Mutations in a minibinder against SET

The target is SET nuclear proto-oncogene, from Sarcopterygii.

Target sequence: MSAPAAKASKKELNSNHDGADETSEKEQQEAIEHIDEVQNEIDRLNEQASEEILKVEQKYNKLRQPFFQKRSELIAKIPNFWVTTFVNHPQVSALLGEEDEEALHYLTRVEVIEFEDIKSGYRIDFYFDENPYFENKTLSKEFHLNESGDPSSKSTEIKWKAGKVSVLYELSITCVCVCC

Starting binder sequence: GERRALFERLFFRAQLDLLIYEALVAIASKNGDDDDRDRIEKRLNRLKARYARLYRFFKIEISLQ

A model of the two together, with the target as the first chain:
Amino acid sequence: MSAPAAKASKKELNSNHDGADETSEKEQQEAIEHIDEVQNEIDRLNEQASEEILKVEQKYNKLRQPFFQKRSELIAKIPNFWVTTFVNHPQVSALLGEEDEEALHYLTRVEVIEFEDIKSGYRIDFYFDENPYFENKTLSKEFHLNESGDPSSKSTEIKWKAGKVSVLYELSITCVCVCC
Amino acid sequence: GERRALFERLFFRAQLDLLIYEALVAIASKNGDDDDRDRIEKRLNRLKARYARLYRFFKIEISLQ
């Protein structure tokens, strides 16, 4: 009565292995279905926890806004802060043309404006000192964060100065921040 | 959904904060001011740790949905 004979003997001694095997497989399948149902409840609670974490972070991000603004004003006093930052950034620097880098020397502040309604999205504001390329003091790009596949980004029209006809594309500068 | 939109706004804000402090460390290093560099780098590391915890939370939650 070796292991093969013991296997056959088990089947003979236990009289009806077919019924036990079917019951065991049915119990296993029912357990799997119940695990899925329980997992659904765990997932609902995880979703609620994530929403609470996000709302807490957004609440305090709003409270931090005046201090973000003060920090940006202090950064504006540091010469060449943003151009140096972007030129040294591995991913951003690959997107910059030489003329983009020249214009970035006049970039003094970068601000993120979060709209009250989350679905309304956010806006990135780029503040420039007076420069030889364009008249705008601020260039902005607004993003809508929706699921529908209707991407909406609105960019400030660049008002190029005389003799500076359309050599720079606003998209390069504003795409830089999106890629970050 | 709204959860994804909130995450994207928080993620972008986090990236901007880290970018600012990485630049401040680089400036202090270029100036040779070791005390300022060390102080600023400590704050950068605290920011990285805070955002890493937040990112792990969202990554875990996304994968469980």
């Amino acid at each position: 009565m070796s292991a093969p004979a013991a296997k056959a003997s088990k089947k003979e001694l236990n009289s009806n292995h077919d019924g036990a095997d079917e019951t065991s497989e049915k119990e296993q399948q029912e357990a799997i279905e119940h695990i899925d149902e329980v997992q659904n409840e765990i997932d609902r609670l995880n979703e609620q926890a994530s929403e609470e974490i996000l709302k807490v972070e957004q609440k305090y991000n709003k409270l931090r806004q005046p201090f973000f603004q003060k920090r940006s004003e202090l950064i504006a006093k540091i010469p060449n802060f943003w151009v140096t930052t972007f030129v040294n950034h591995p991913q951003v620097s690959a997107l910059l043309g030489e003329e983009d880098e020249e214009a970035l020397h006049y970039l003094t502040r970068v601000e993120v404006i979060e709209f009250e309604d989350i679905k309304s999205g956010y806006r990135i504001d780029f503040y420039f000192d007076e420069n030889p390329y364009f008249e705008n003091k601020t260039l902005s790009k607004e993003f809508h964060l929706n699921e529908s596949g209707d991407p909406s980004s609105k960019s400030t029209e660049i008002k190029w100065k005389a003799g500076k006809v359309s050599v720079l594309y606003e998209l390069s500068i504003t795409c830089v921040c999106v890629c970050c | 959904g709204e959860r994804r939109a909130l995450f994207e706004r928080l993620f972008f804000r986090a990236q901007l904060d880290l970018l600012i402090y990485e630049a401040l460390v680089a400036i202090a290093s270029k100036n040779g001011d070791d005390d300022d560099r060390d102080r600023i780098e400590k704050r950068l590391n605290r920011l990285k740790a805070r955002y890493a915890r937040l990112y792990r939370f969202f990554k875990i939650e996304i994968s469980l949905q």

All structures here are predictions, and every effect on binding is computed from them rather than measured.

1. F58Y, in the binder's second helix, raises predicted affinity. Neither side chain holds a lasting contact with the target, so the added hydroxyl offers no direct explanation. The effect may be indirect: in the first helix, F7 now meets target L54, L10 reaches target N61, and R9 hydrogen-bonds to the backbone of target G121. This variant becomes the parent.

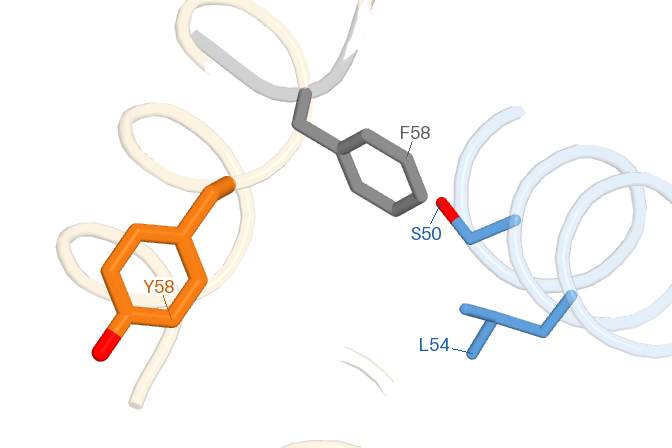
F58Y near target S50 and L54, with the old side chain in gray, the new one in orange and target residues in blue. Only one of the repeated predictions is pictured each time, with dashes for its possible hydrogen bonds; a bond that most other predictions lack is treated as absent in the text.

2. G1F, L6V and F57V together are disfavored by the calculation. Position 1, at the binder's tip, only grazes target L145 with either residue. V6 keeps the leucine's partners, target L54, Q58 and I118, and V57 in the second helix still meets target I53. The smaller valines may cover these surfaces less fully, but the contacts single out no cause. The parent is retained.

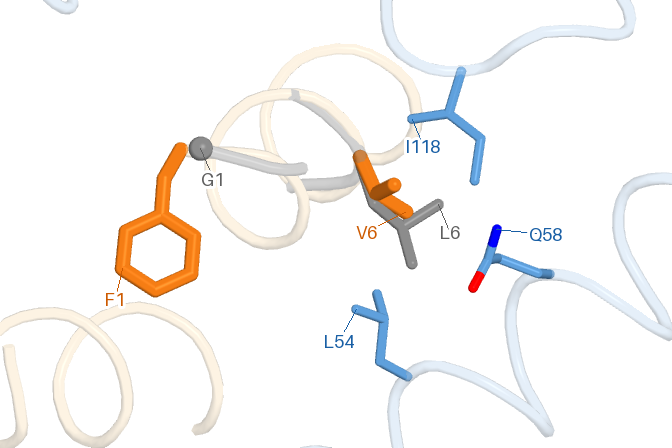
L6V and G1F, shown with target L54, Q58 and I118.

3. L54F, in the binder's second helix, is expected to hurt. The leucine rests against target E57, whereas the phenylalanine finds no regular partner. The first helix also loses contacts with target Q58, N61 and G121, which suggests that the larger ring disturbs how this parent sits. The mutation is not kept.

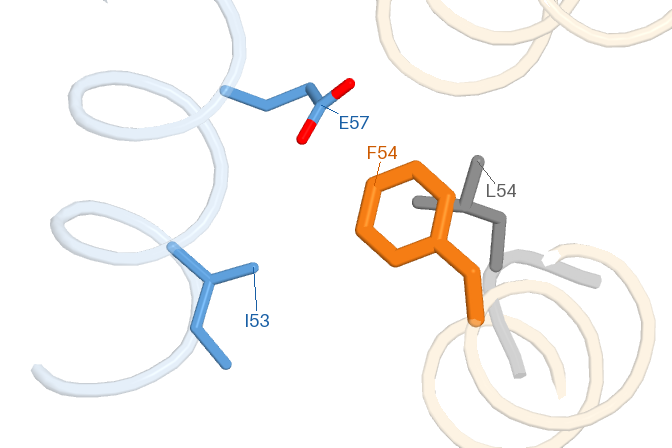
L54F beside target I53 and E57.

4. With R3Q, near the start of the first helix, predicted affinity falls. Glutamine preserves the contact with target L54 but, being neutral, cannot replace the arginine's salt bridge to target E47. Since this is the only mutation, it suggests that positive charge is useful beside this acidic stretch. The parent keeps R3.

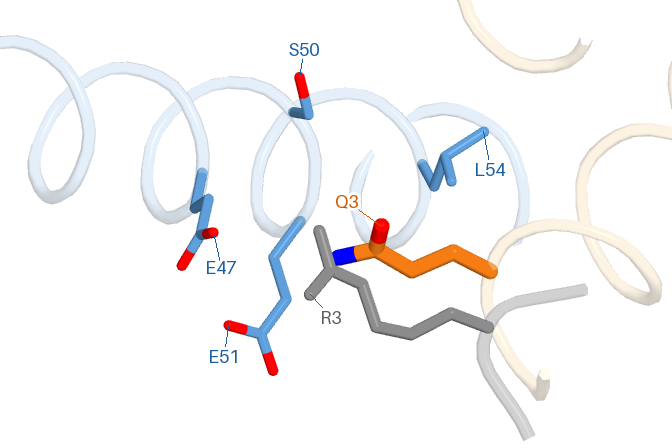
R3Q among target E47, S50, E51 and L54.

5. R9H, L24R and I27K, all in the first helix, are strongly disfavored. The variant cannot be placed reliably on the target, so its contacts are unknown. In the parent, R9 forms a salt bridge with target E114 and hydrogen bonds to the backbone of target F115 and G121, while L24 and I27 cover target F81. Histidine is shorter and mostly neutral, and the other two mutations bring charge to an aromatic surface. Any of these could contribute, and none is kept.

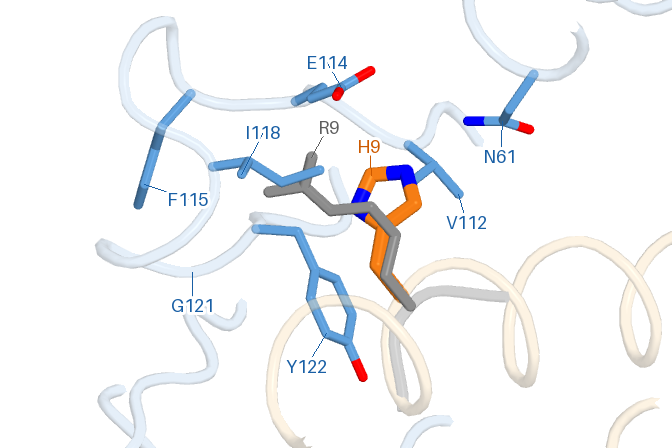
The site of R9H, with target E114, F115, I118 and G121.

6. L6R, L10I and L54F in combination lower predicted affinity. R6 gains a salt bridge to target E51 but gives up target Q58 and I118. I10, one helical turn along, keeps target E57 and loses N61, while binder F54 meets target E57 as the leucine did. Binder R9 also loses its hydrogen bond to target F115. The losses appear to outweigh the new ion pair, and the parent stands.

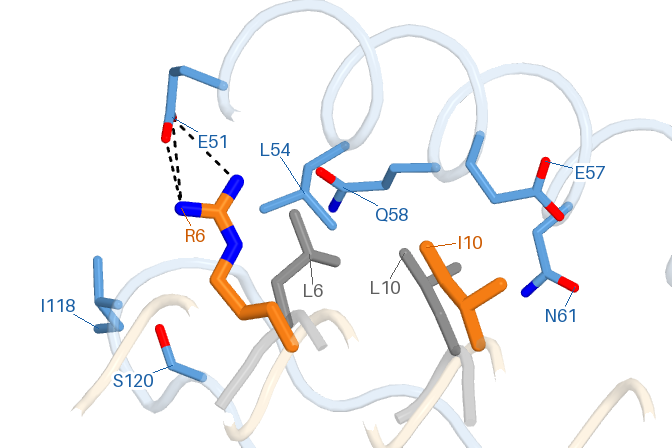
L6R and L10I facing target E51, L54, E57, Q58, N61 and I118.

7. R3Q, L10A and A23I, spread along the first helix, are expected to hurt considerably. No dependable binding arrangement emerges. R3Q, already unfavorable alone, removes the charge that pairs with target E47. L10A shortens the side chain that reaches target E57 and N61, and A23I puts a branched residue against target F81 and T85. Their shares cannot be separated, and all are discarded.

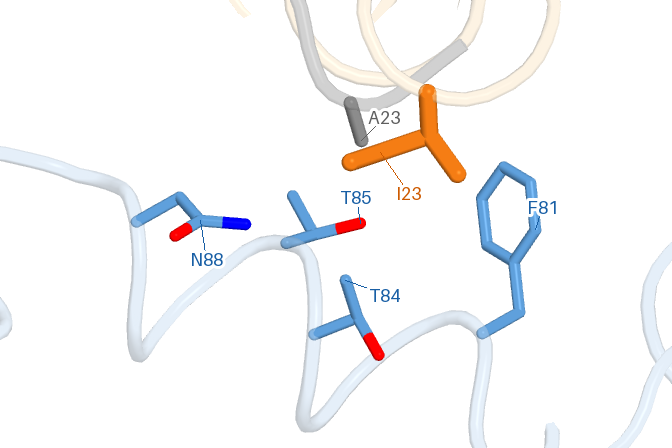
The site of A23I, with target F81, T84, T85 and N88.

8. R3K, L6R and Y21N, in the first helix, are favored by the calculation. K3 retains positive charge and, in place of the arginine's salt bridge, hydrogen-bonds to the backbone of target E47 while touching E51 and L54. R6 pairs with target E51 and, unlike in trial 6, keeps both target L54 and I118. Position 21 only brushes target R71, before and after. Long cationic side chains plausibly suit this mix of acidic and nonpolar residues, although binder R9 loses its salt bridge to target E114. All three mutations enter the parent.

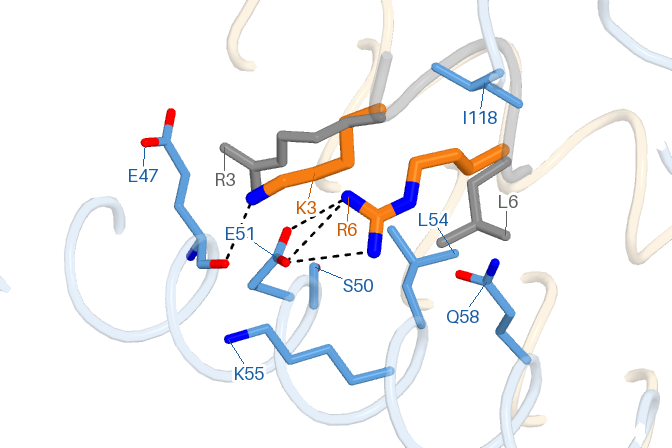
L6R and R3K alongside target E47, E51, L54 and I118.

9. For E8Q, R13Y and I27V, in the first helix, predicted affinity falls. Position 8 stays marginal, near target Y122. Y13 touches more target residues than the arginine and hydrogen-bonds to target Q65 and E114, but it forfeits the salt bridge to E114 and the hydrogen bond to the V112 backbone. The shorter V27 no longer reaches target F81. Broader contact apparently fails to make up for these losses, and the parent is unchanged.

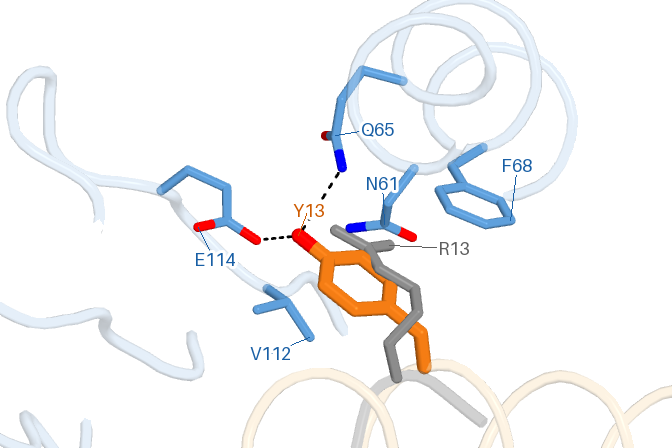
R13Y surrounded by target N61, Q65, F68, V112 and E114.

10. A5M and A23Q, toward opposite ends of the first helix, are expected to help. Where A5 touches only target L145, the flexible methionine also reaches I118, G121, Y122, F143 and H144, a largely nonpolar patch. Q23 keeps the alanine's contacts with target F81 and T85 and adds a hydrogen bond to target T84. Each offers a plausible gain, though neither is tested alone. Both are carried forward.

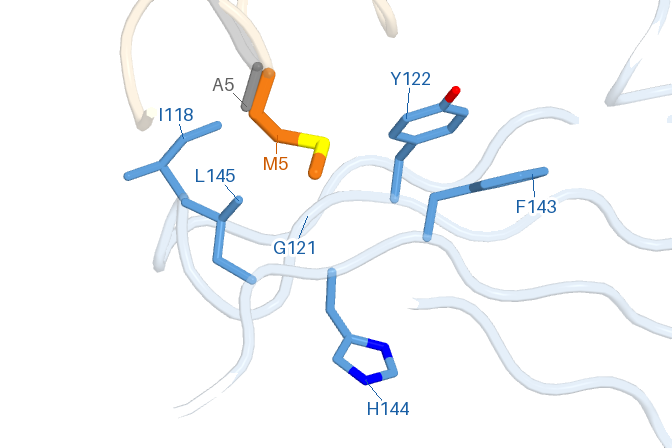
A5M against target I118, G121, Y122, F143, H144 and L145.

11. With E8D, Q23P and L54A, predicted affinity falls sharply. D8 loses a faint contact with target Y122, and binder A54 no longer reaches target E57. P23 still meets target F81 and T85 but loses the hydrogen bond to T84. Proline also lacks the backbone NH that a helix needs, so it may distort the binder's main contact helix. Binder K3 loses several contacts too, and the variant is dropped.

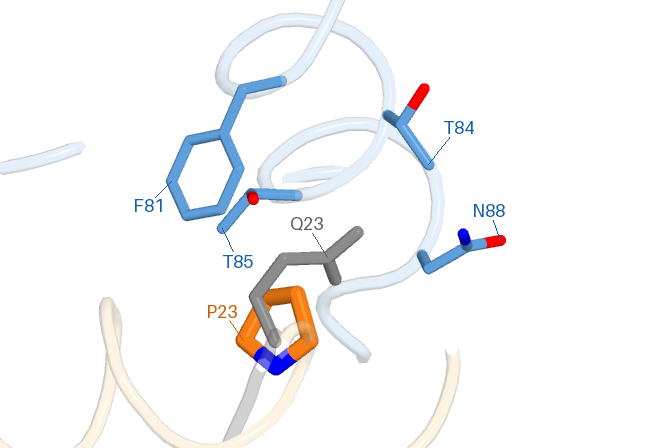
Q23P next to target F81, T84, T85 and N88.

12. The calculation weighs K3E, R13V and I20F, all in the first helix, and strongly disfavors them. K3 in this parent has both a salt bridge and a backbone hydrogen bond to target E47. E3 has neither and is probably repelled by the acidic surface. V13 keeps nonpolar contact with target F68 and V112 but loses the arginine's bonds to V112 and E114. F20 meets the same target residues as isoleucine: R71, I75, F81 and W82. The lost polar interactions are the likelier cause, and the parent remains.

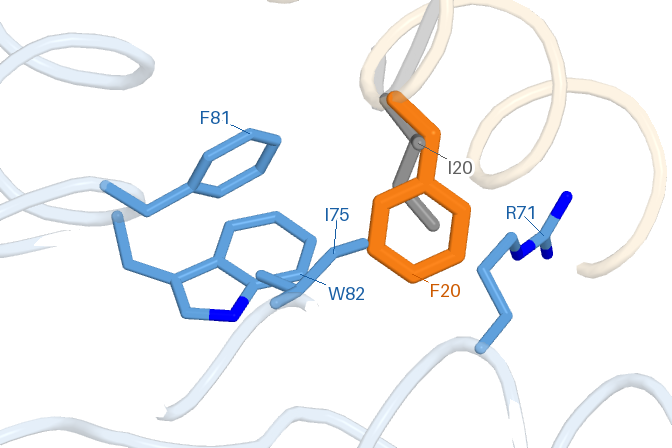
I20F among target R71, I75, F81 and W82.

13. E2Y, R13N and I20E, again in the first helix, are expected to hurt. Y2 trades target I118 and K119 for S120 while keeping L145. N13 hydrogen-bonds to target E114 but loses the salt bridge, the V112 backbone bond and the F68 contact. E20 gains a salt bridge to target R71, yet its carboxylate lies among nonpolar I75, F81 and W82, where shedding water is probably costly. None is adopted.

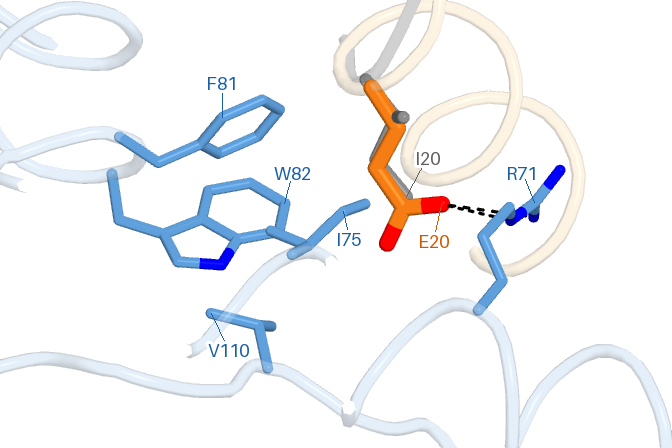
I20E with target R71, I75, F81, W82 and V110.

14. With F12A, L54F and L64R, predicted affinity rises. In the first helix, A12 gives up the ring's contacts with target I124, C177 and C180, keeps V112 and adds Y122. In the second, binder F54 lies against target I53 as well as E57, and binder R64 turns a simple contact with target E47 into a salt bridge. That ion pair is an appealing explanation, but it is not isolated. Because L54F is unfavorable alone in trial 3, it either depends on context or is offset by its companions. All three join the parent.

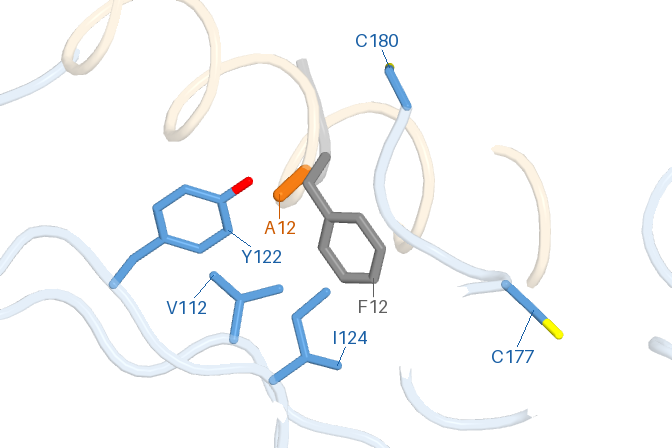
F12A near target V112, Y122, I124, C177 and C180.

15. L10G and D17N, in the first helix, are disfavored by the calculation. Glycine removes the contact with target E57 and tends to loosen a helix. N17 replaces the aspartate's salt bridge to target R71 with a hydrogen bond that is probably weaker. Binder K3 also loses its hydrogen bonds to target E47 and S50. The parent is kept.

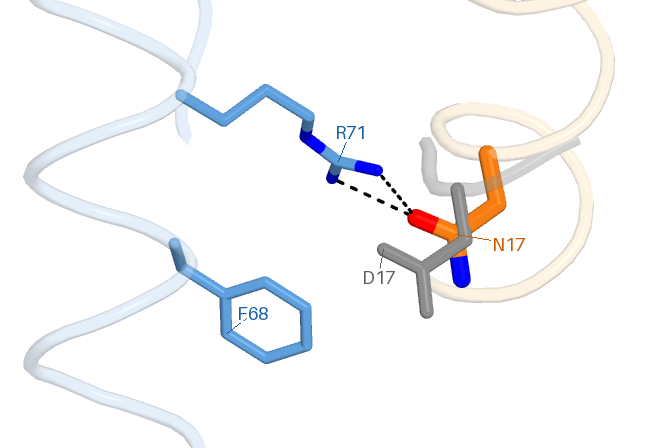
D17N beside target F68 and R71.

The best design is the product of trial 14, carrying R3K, A5M, L6R, F12A, Y21N, A23Q, L54F, F58Y and L64R. The calculation favors it by a wide margin over the starting binder and models its interface with confidence.

Final binder sequence: GEKRMRFERLFARAQLDLLINEQLVAIASKNGDDDDRDRIEKRLNRLKARYARFYRFYKIEISRQ

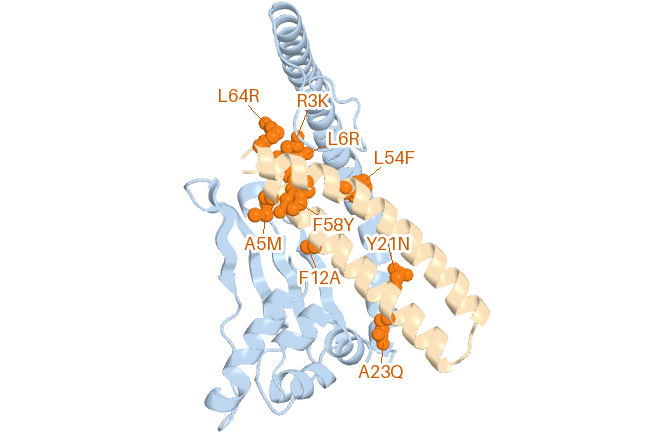
The final complex, with the target in pale blue, the binder in pale orange and side chains that differ from the start as orange spheres.

The predictions favor a binder whose first helix carries most of the interface, with charges matched to the target. Long cationic residues at binder positions 3, 6 and 64 suit target E47 and E51. Arginines at 9 and 13 serve the region around target E114, including the backbone of V112 and F115, while aspartate at 17 pairs with target R71.

Nonpolar contacts complete the modelled fit. Binder M5 reaches the patch around target I118, Y122 and L145, and binder L16, I20, L24 and I27 cover the surface around target F81 and W82, with Q23 bonding to target T84. Binder L10 and F54 lie against target E57, and binder F57 against target I53. Position 12 tolerates alanine, and the favored tyrosine at 58 needs no direct contact.

The calculations argue against neutral or acidic residues at position 3, replacing the arginines at 9 and 13, placing charge against target F81, and putting proline or glycine within the first helix. Only the first of these has support from a single mutation, so the others are inferences from combined changes.